A tryptophan on a helix of the target, the ubiquitin thioesterase OTU from grasses (Poaceae), is the landmark of this site. Other aromatic residues and several acidic side chains share the surface, and the binder modelled against it is a nanobody. Every structure and binding outcome here comes from prediction, and none from measurement.

Target sequence: MASAEVPVDNNIDSTQPAESSANLSHGKKVFTDYSVTGIPGDGRCLFRSVAHGACIRSGKPIPNEDLQRKLADELRTMVADEFIKRRAETEWFVEGDFDTYVSQIRKPHVWGGEPELFMASHVLQMPITVYMHDKEAGGLIAIAEYGQEYGTEAPIQVLYHGYGHYEALQIPGKGGPRSRL

Starting nanobody: EVQLVESGGGVVQPGGSLRLSCAASGFTIRRYAMYWYRQAAGIERELIASIAGPRYIYYVDSVKGRFTISRDNSENTMYLQMNSLRAEDTGLYYCARSLNPGAIGHGTLHNNKAYWGQGTLVTVSS

This is the structural model for those sequences.
């Protein structure tokens, strides 16, 4: 039986950090202090956003357009290989033929989604957190987490806009287990 | 159009059992993380169980060993078998689907970012 953690009621003693006033009691946090790096909508946006975040997390310079694209295409190839390596973990969501799915992901303008983020976390051995704006709360909420086995330090942060578009995101380390600022 | 319809709620005595169903249409449940949430009066919805693929099944501690989440992909239906029911299990039970296919049910979803059913009421009368 596989087990996934609730967004955890590790609010044991909840030494709750200074979070936005819209923090929800379900253990979900709302973030209003953040910055977004615009990412071209060229079908690489997921991979560009992750590569950007990986550079920041590694203490490397922010990649320029040419480097970002190169890193994104390299990440895509490694993600495709990781799908094959981890087929037992990944084929459950595939509609149709698994090998066809993987061959489509290898193409440079094919949009990625959450399965690609899952594999990217393994390729990079880094945690990745996906955020989305919540209109009612007036800020960002986390909607998915991948790669927590690689630690809780400063995850790569990406913003999902809906409709398949991702951008690179930085939320200052307010109140988490790791303060990066 | 994505639809989720819960059924199977009712009134039951403590120690009793119920099986909830969540019939899905407009998508294939196999490809998504699926969730059961419950909402007691005056309390916000809480995640109680989730299932994603063959490996990722989660239960909140208060229901472990008593509740079993399952799904029948051929019927496009998810289930929650609830045994050894307690008064504290009373509430409105919702099923939900992750926003995107292939998501893992890590329990980080906010209410507003899932597709929800209408709920089915479970009352455990003491």
């Amino acid at each position: 039986m596989a087990s996934a953690e609730v967004p955890v009621d590790n609010n044991i003693d909840s030494t709750q950090p200074a979070e936005s006033s819209a923090n929800l009691s379900h253990g979900k946090k709302v973030f209003t202090d953040y910055s977004v790096t615009g990412i071209p909508g060229d079908g690489r946006c997921l991979f560009r956003s992750v590569a950007h975040g990986a550079c920041i997390r590694s203490g490397k310079p922010i990649p320029n357009e040419d480097l970002q694209r190169k890193l994104a295409d390299e990440l895509r190839t490694m993600v495709a290989d990781e799908f094959i390596k981890r087929r037992a973990e990944t084929e459950w969501f595939v509609e149709g033929d698994f090998d066809t799915y993987v061959s489509q992901i290898r193409k440079p303008h094919v949009w990625g989604g959450e399965p690609e983020l899952f594999m990217a976390s393994h390729v990079l051995q880094m945690p990745i957190t996906v955020y989305m704006h919540d209109k009612e709360a007036g800020g960002l909420i986390a909607i998915a987490e991948y790669g927590q086995e690689y630690g809780t330090e400063a995850p790569i942060q990406v913003l999902y806009h809906g409709y398949g578009h991702y951008e690179a995101l930085q939320i200052p380390g307010k109140g988490g287990p790791r303060s990066r600022l | 159009e994505v639809q989720l319809v819960e059924s199977g709620g009712g009134v039951v005595q403590p120690g009793g059992s119920l099986r909830l169903s969540c019939a899905a249409s407009g998508f294939t449940i196999r490809r998504y993380a699926m969730y059961w949430y419950r909402q007691a009066a005056g309390i916000e919805r809480e995640l109680i169980a989730s299932i994603a693929g063959p490996r990722y099944i989660y239960y909140v501690d208060s229901v472990k060993g008593r509740f079993t989440i399952s799904r029948d992909n051929s019927e496009n239906t998810m289930y929650l078998q609830m045994n050894s029911l307690r008064a504290e299990d009373t509430g409105l039970y919702y099923c939900a689907r992750s926003l995107n296919p292939g998501a893992i049910g890590h329990g980080t979803l906010h209410n507003n970012k899932a597709y929800w059913g209408q709920g089915t009421l479970v009352t455990v009368s003491s």

Numbering runs sequentially along each chain, without an antibody scheme. In the starting model, the binder's CDR1 and CDR2 loops meet that tryptophan, Trp92, while CDR3 reaches target residues including Glu114, Phe118 and Asp134.

## Trial 1: Asn100Ser and Asn111Glu

Both substitutions lie in CDR3, where Asn100 rests against target Glu114 and Asn111 has no stable partner. Against the target, the variant is predicted to perform better than the starting design, and both changes carry forward.

Ser100 only grazes target Glu114, and Glu111 target His26, but the binder shifts and its Thr108 settles against target Ala142 and Ile143. That repositioning may matter more than either new side chain's own contacts.

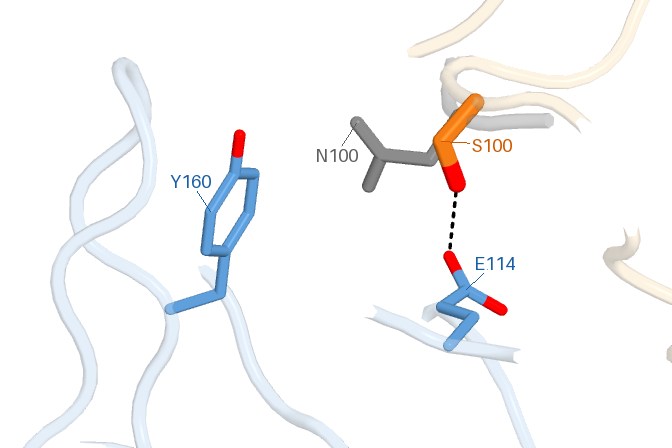
Asn100Ser, with the old side chain gray, the new one orange, and target Glu114 and Tyr160 blue. Dashes in these pictures mark polar contacts in a single prediction; the discussion ignores those that don't recur across predictions.

## Trial 2: Gly102Val and Leu109Arg

In CDR3, Gly102 lightly touches target Trp92, Phe93, Pro115 and Tyr146, and Leu109 brushes target Lys28 and Ile143. Under these substitutions, predicted affinity goes down sharply.

The variant cannot be placed reliably. Valine may crowd the rings around the glycine, or arginine may be repelled by target Lys28.

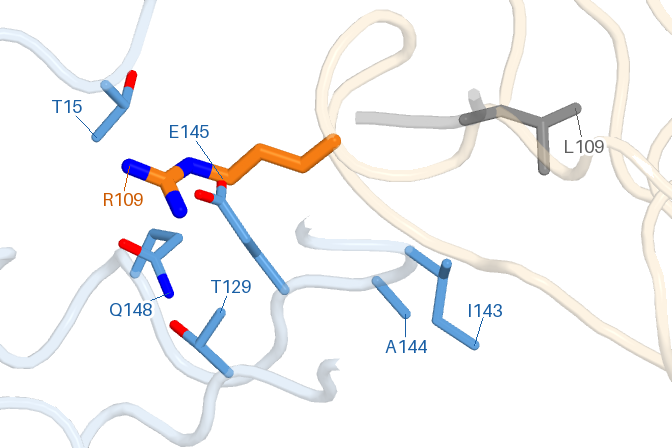
Leu109Arg laid onto the earlier pose, with target Ile143, Glu145 and Gln148.

## Trial 3: Leu99Val and Ala103Tyr

Binder Leu99 skims target Met132 and Ile143, while Ala103, also in CDR3, sits against target Glu114. According to the prediction, the variant binds far worse than the best design so far.

No dependable pose emerges. Tyrosine may be too large for the alanine's space, and the shorter, beta-branched valine could alter the base of the loop.

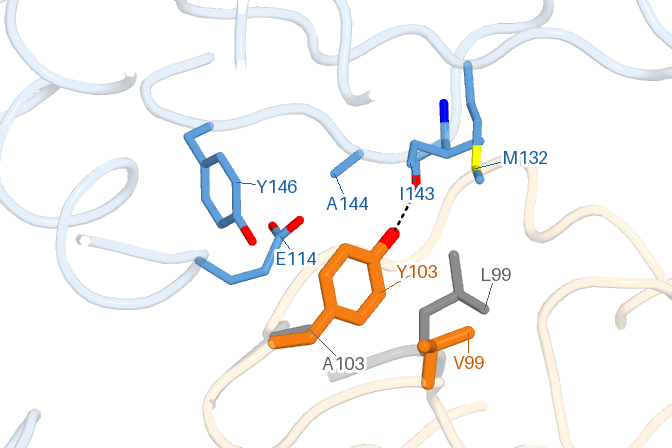
Leu99Val and Ala103Tyr, with target Glu114, Met132 and Ile143.

## Trial 4: Gly102Ala and Ile104Phe

CDR3's Ile104 lies against target Trp92, Phe118 and Tyr146, and Gly102 skirts the same aromatic cluster. In the model, this variant performs far worse than the best design so far.

Its placement is uncertain. Both substitutions add bulk, and alanine also restricts the backbone, so a snug fit may be disrupted.

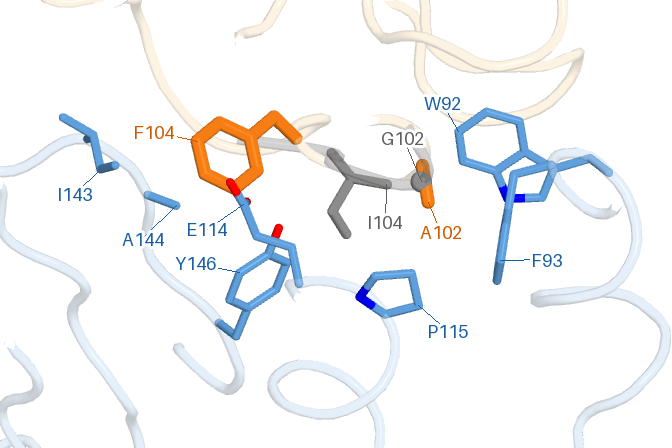
Gly102Ala and Ile104Phe laid onto the earlier pose, with target Trp92, Phe93 and Tyr146.

## Trial 5: Arg31Pro and His110Leu

In CDR1, Arg31 lies along target Phe93 and Glu95, hydrogen bonding to the backbone of the first and forming a salt bridge with the second. CDR3's His110 contacts target His26, Lys28 and Ile141. With both replaced, expected affinity falls steeply.

The model offers no trustworthy arrangement. Proline supplies neither arginine's charge nor its hydrogen bond donors, a plausible cause, although losing the histidine could contribute.

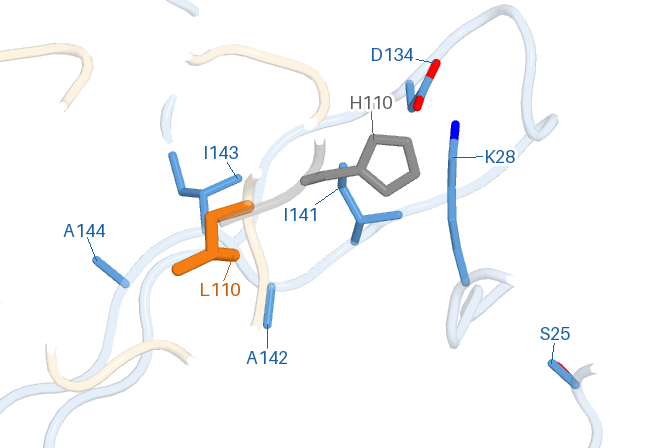
His110Leu, with target Ser25, Lys28 and Ile141.

## Trial 6: Tyr58Asn and His106Thr

Neither Tyr58 in CDR2 nor His106 in CDR3 keeps a steady contact in the best design so far. The prediction has this variant binding better, and both substitutions are kept.

Thr106 lightly meets target Glu145, Tyr146 and Gln148, while Asn58 stays unengaged. Binder Thr108 gives up target Ala142 and Ile143, including a backbone hydrogen bond, for Lys28. The smaller threonine may seat the loop more comfortably, but these contacts do not clearly explain the gain.

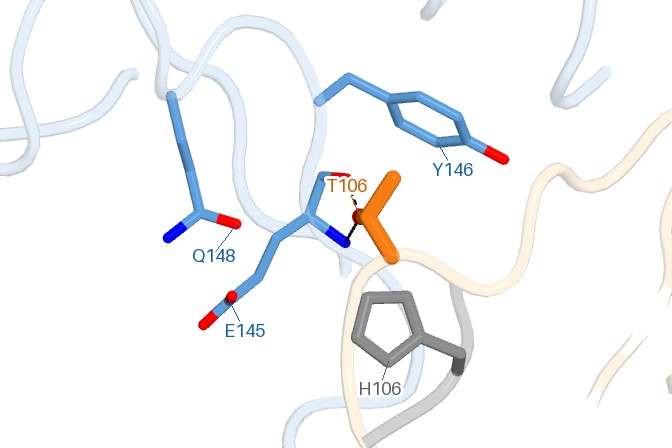
His106Thr, with the old binder laid onto the new pose beside target Glu145, Tyr146 and Gln148.

## Trial 7: Arg55Lys and Pro101Leu

CDR2's Arg55 leans on target Glu89, and CDR3's Pro101 just reaches target Pro115. Against the target, the variant is computed to perform much worse than the best design so far.

There is no reliable pose to inspect. Since lysine preserves the charge, I suspect the loss of proline's constraint on CDR3, though the two effects cannot be separated.

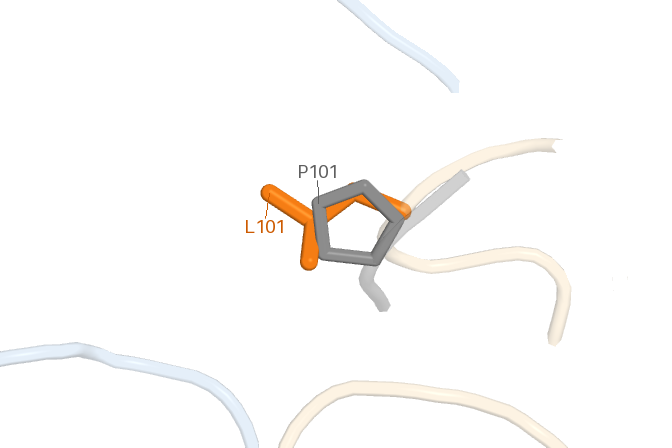
Pro101Leu laid onto the earlier pose, with no target residue close enough to draw.

## Trial 8: Arg31Lys and Asn112His

Binder Arg31 holds target Phe93 and Glu95, and Asn112 in CDR3 hydrogen bonds to target Asp134. Under this pair, modelled affinity drops a long way.

The binding geometry is unresolved. Lysine may fail to reproduce the guanidinium group's hydrogen bonding, and histidine may fit poorly beside the aspartate.

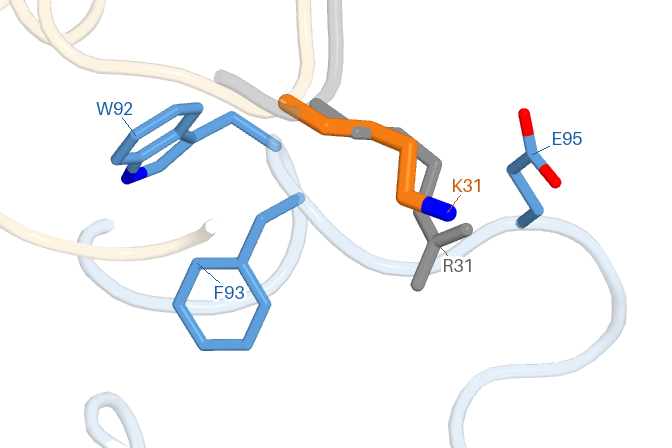
Arg31Lys, with target Trp92, Phe93 and Glu95.

## Trial 9: Thr106Asn and Glu111Asn

In CDR3, Thr106 grazes target Glu145, Tyr146 and Gln148, and Glu111 now rests on target His26. According to the prediction, the variant binds worse than the best design so far.

Neither asparagine finds a lasting partner, the pose shifts, and binder Lys113 loses its contact with target Ile143. The original pair probably helps position the loop.

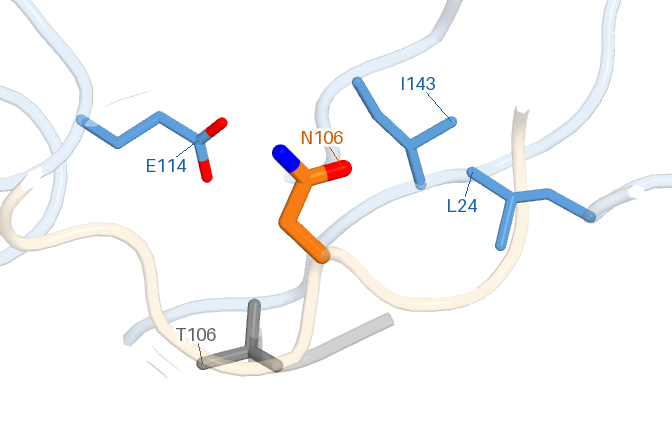
Thr106Asn, with the old binder laid onto the new pose and target Leu24, Glu114 and Ile143.

## Trial 10: Tyr32Arg and Thr108Tyr

CDR1's Tyr32 brushes target Trp92, and CDR3's Thr108 sits against target Lys28. This variant's predicted performance is far below that of the best design so far.

It has no convincing placement. A charge may be unwelcome beside the tryptophan, or the tyrosine ring may need more room than threonine leaves.

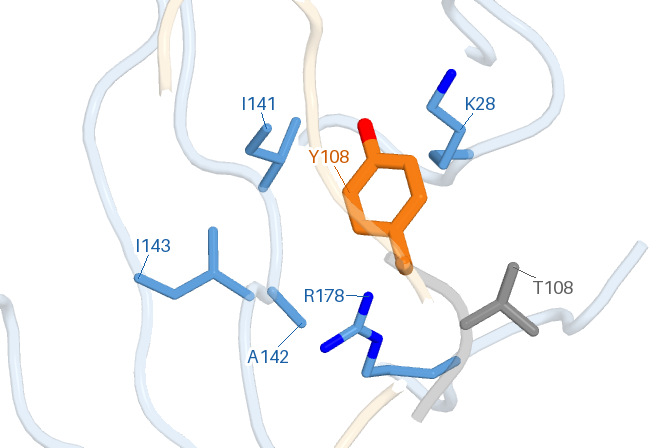
Thr108Tyr, with target Lys28, Ile141 and Ile143.

## Trial 11: Arg30Leu and Leu99Val

Arg30 in CDR1 hydrogen bonds to the target backbone at Trp92 and Val94, while binder Leu99 lightly touches target Met132 and Ile143. Under these substitutions, computed affinity goes down greatly.

The model cannot settle on a pose. Leucine's side chain cannot make arginine's hydrogen bonds, but Leu99Val also features in trial 3, so either change could be responsible.

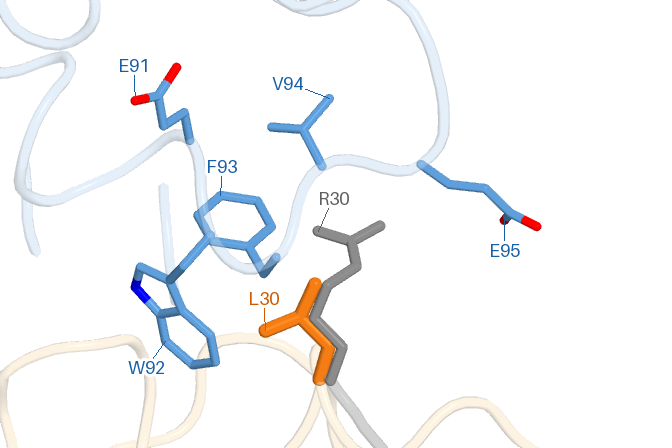
Arg30Leu laid onto the earlier pose, with target Trp92, Phe93 and Val94.

## Trial 12: Arg31Val and Thr106Asn

Binder Arg31 engages target Phe93 and Glu95, and Thr106 skims the target around Glu145. The variant is predicted to bind far worse than the best design so far.

Its orientation is uncertain. Thr106Asn accompanies a smaller loss in trial 9, which suggests that removing the arginine does much of the damage.

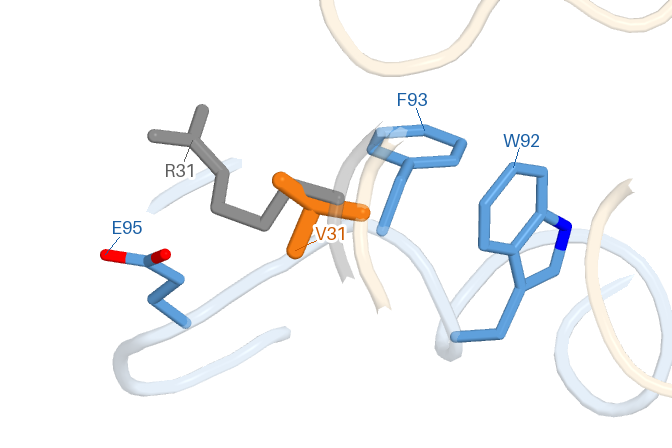
Arg31Val, with target Trp92, Phe93 and Glu95.

## Trial 13: Ala33Gln and Ser100Asn

Ala33 in CDR1 has no consistent contact, and CDR3's Ser100, which returns to its starting identity, only grazes target Glu114. Against the target, the variant is predicted to perform better than the best design so far, and both substitutions carry forward.

Asn100 hydrogen bonds to target Glu114 and nestles against it and Tyr160. Gln33 just reaches target Trp92, and binder Leu99 closes onto target Met132. The amide's longer reach plausibly helps, so trial 1 may have gained despite its serine, though neither trial isolates this position.

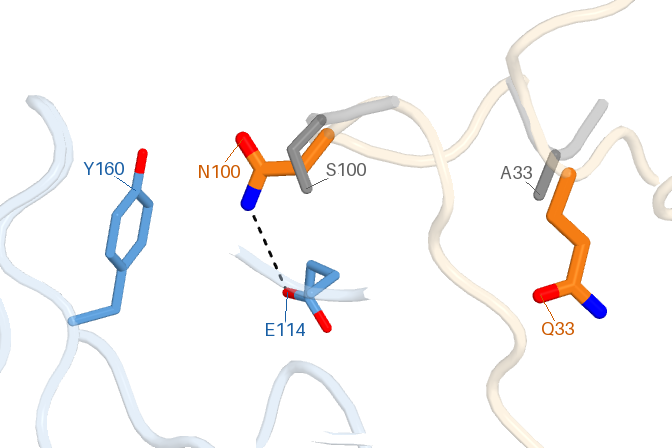
Ser100Asn and Ala33Gln, with target Glu114 and Tyr160.

## Trial 14: Asn112Gly and Lys113Phe

In CDR3, Asn112 now hydrogen bonds to target Ser25, His26 and Asp134. Its neighbour Lys113 lies across target Met132, Ile141 and Ile143, with a salt bridge to Asp134 and a hydrogen bond to the His133 backbone. With these substitutions, predicted affinity falls sharply.

Phe113 keeps the packing but loses the polar bonds, and Gly112 holds nothing steadily. A new salt bridge from binder Arg55 to target Glu89 does not compensate. The likely lesson is that packing alone cannot replace the network around the aspartate.

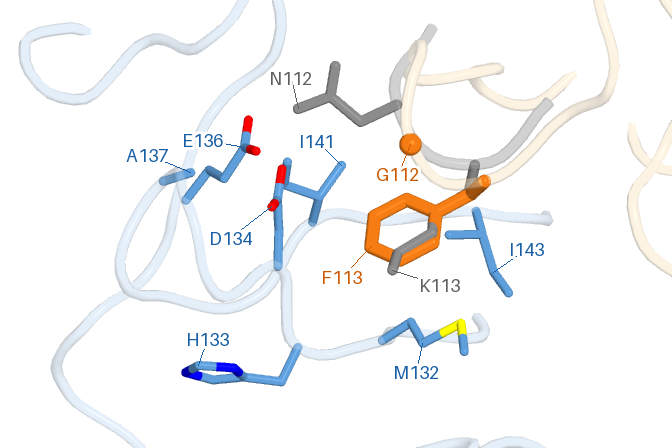
Asn112Gly and Lys113Phe, with target Met132, His133, Asp134, Ile141 and Ile143.

## Trial 15: Arg31Met and Arg55Leu

Binder Arg31 still bonds to target Phe93 and Glu95, while Arg55 rests against target Ala88. According to the prediction, the variant binds far worse than the best design so far.

The nanobody adopts a different pose, with Met31 among target Phe93, Pro115, Phe118 and Tyr146, and Leu55 disengaged. Hydrophobic contact seems a poor exchange for the arginine's polar bonds, although both substitutions may contribute.

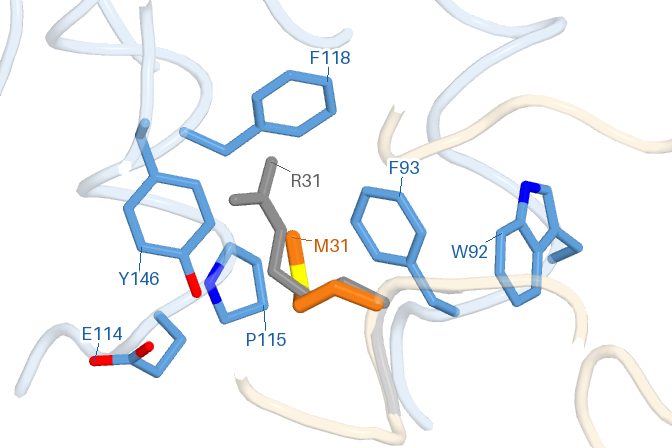
Arg31Met, with the old binder laid onto the new pose and target Phe93, Pro115, Phe118 and Tyr146.

## The resulting design

The overall best comes from trial 13 and differs from the start by Ala33Gln, Tyr58Asn, His106Thr and Asn111Glu. It is predicted to bind far better than the start, with moderate confidence in the modelled interface.

Final sequence: EVQLVESGGGVVQPGGSLRLSCAASGFTIRRYQMYWYRQAAGIERELIASIAGPRYINYVDSVKGRFTISRDNSENTMYLQMNSLRAEDTGLYYCARSLNPGAIGTGTLHENKAYWGQGTLVTVSS

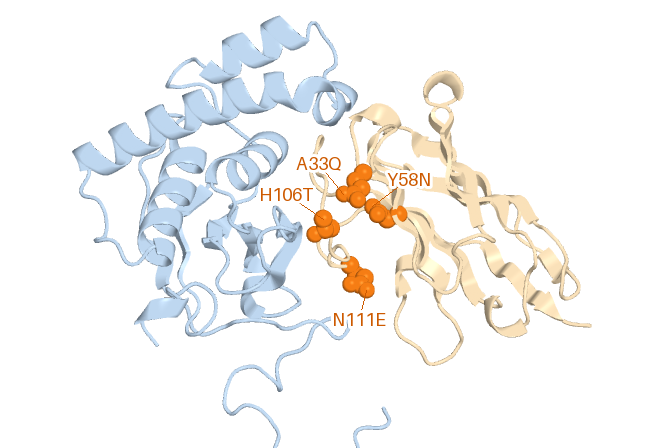
The final complex, with the target pale blue, the binder pale orange and side chains that differ from the start as orange spheres.

## What this target wants

The predictions favor polar anchors around a close hydrophobic fit, though paired substitutions make each position's role an inference. In CDR1 they favor arginines at 30 and 31, for the target backbone from Trp92 to Val94 and for Glu95. In CDR3 they favor Asn100 for target Glu114, and Asn112 and Lys113 around target Asp134.

The binder's aliphatic Leu99 covers target Met132 and Tyr160, and Ile104 covers target Trp92 and Phe118. Compact Thr106 pairs its backbone with that of target Glu145, while binder Thr108, His110 and Glu111 meet the target loop from Ser25 to Lys28, the glutamate forming a salt bridge with that lysine.

The models argue against replacing binder Arg31, even with lysine, and against trading polar anchors for hydrophobic side chains. They also disfavor variants that remove Pro101 or add bulk at binder positions 102 to 104 or 108.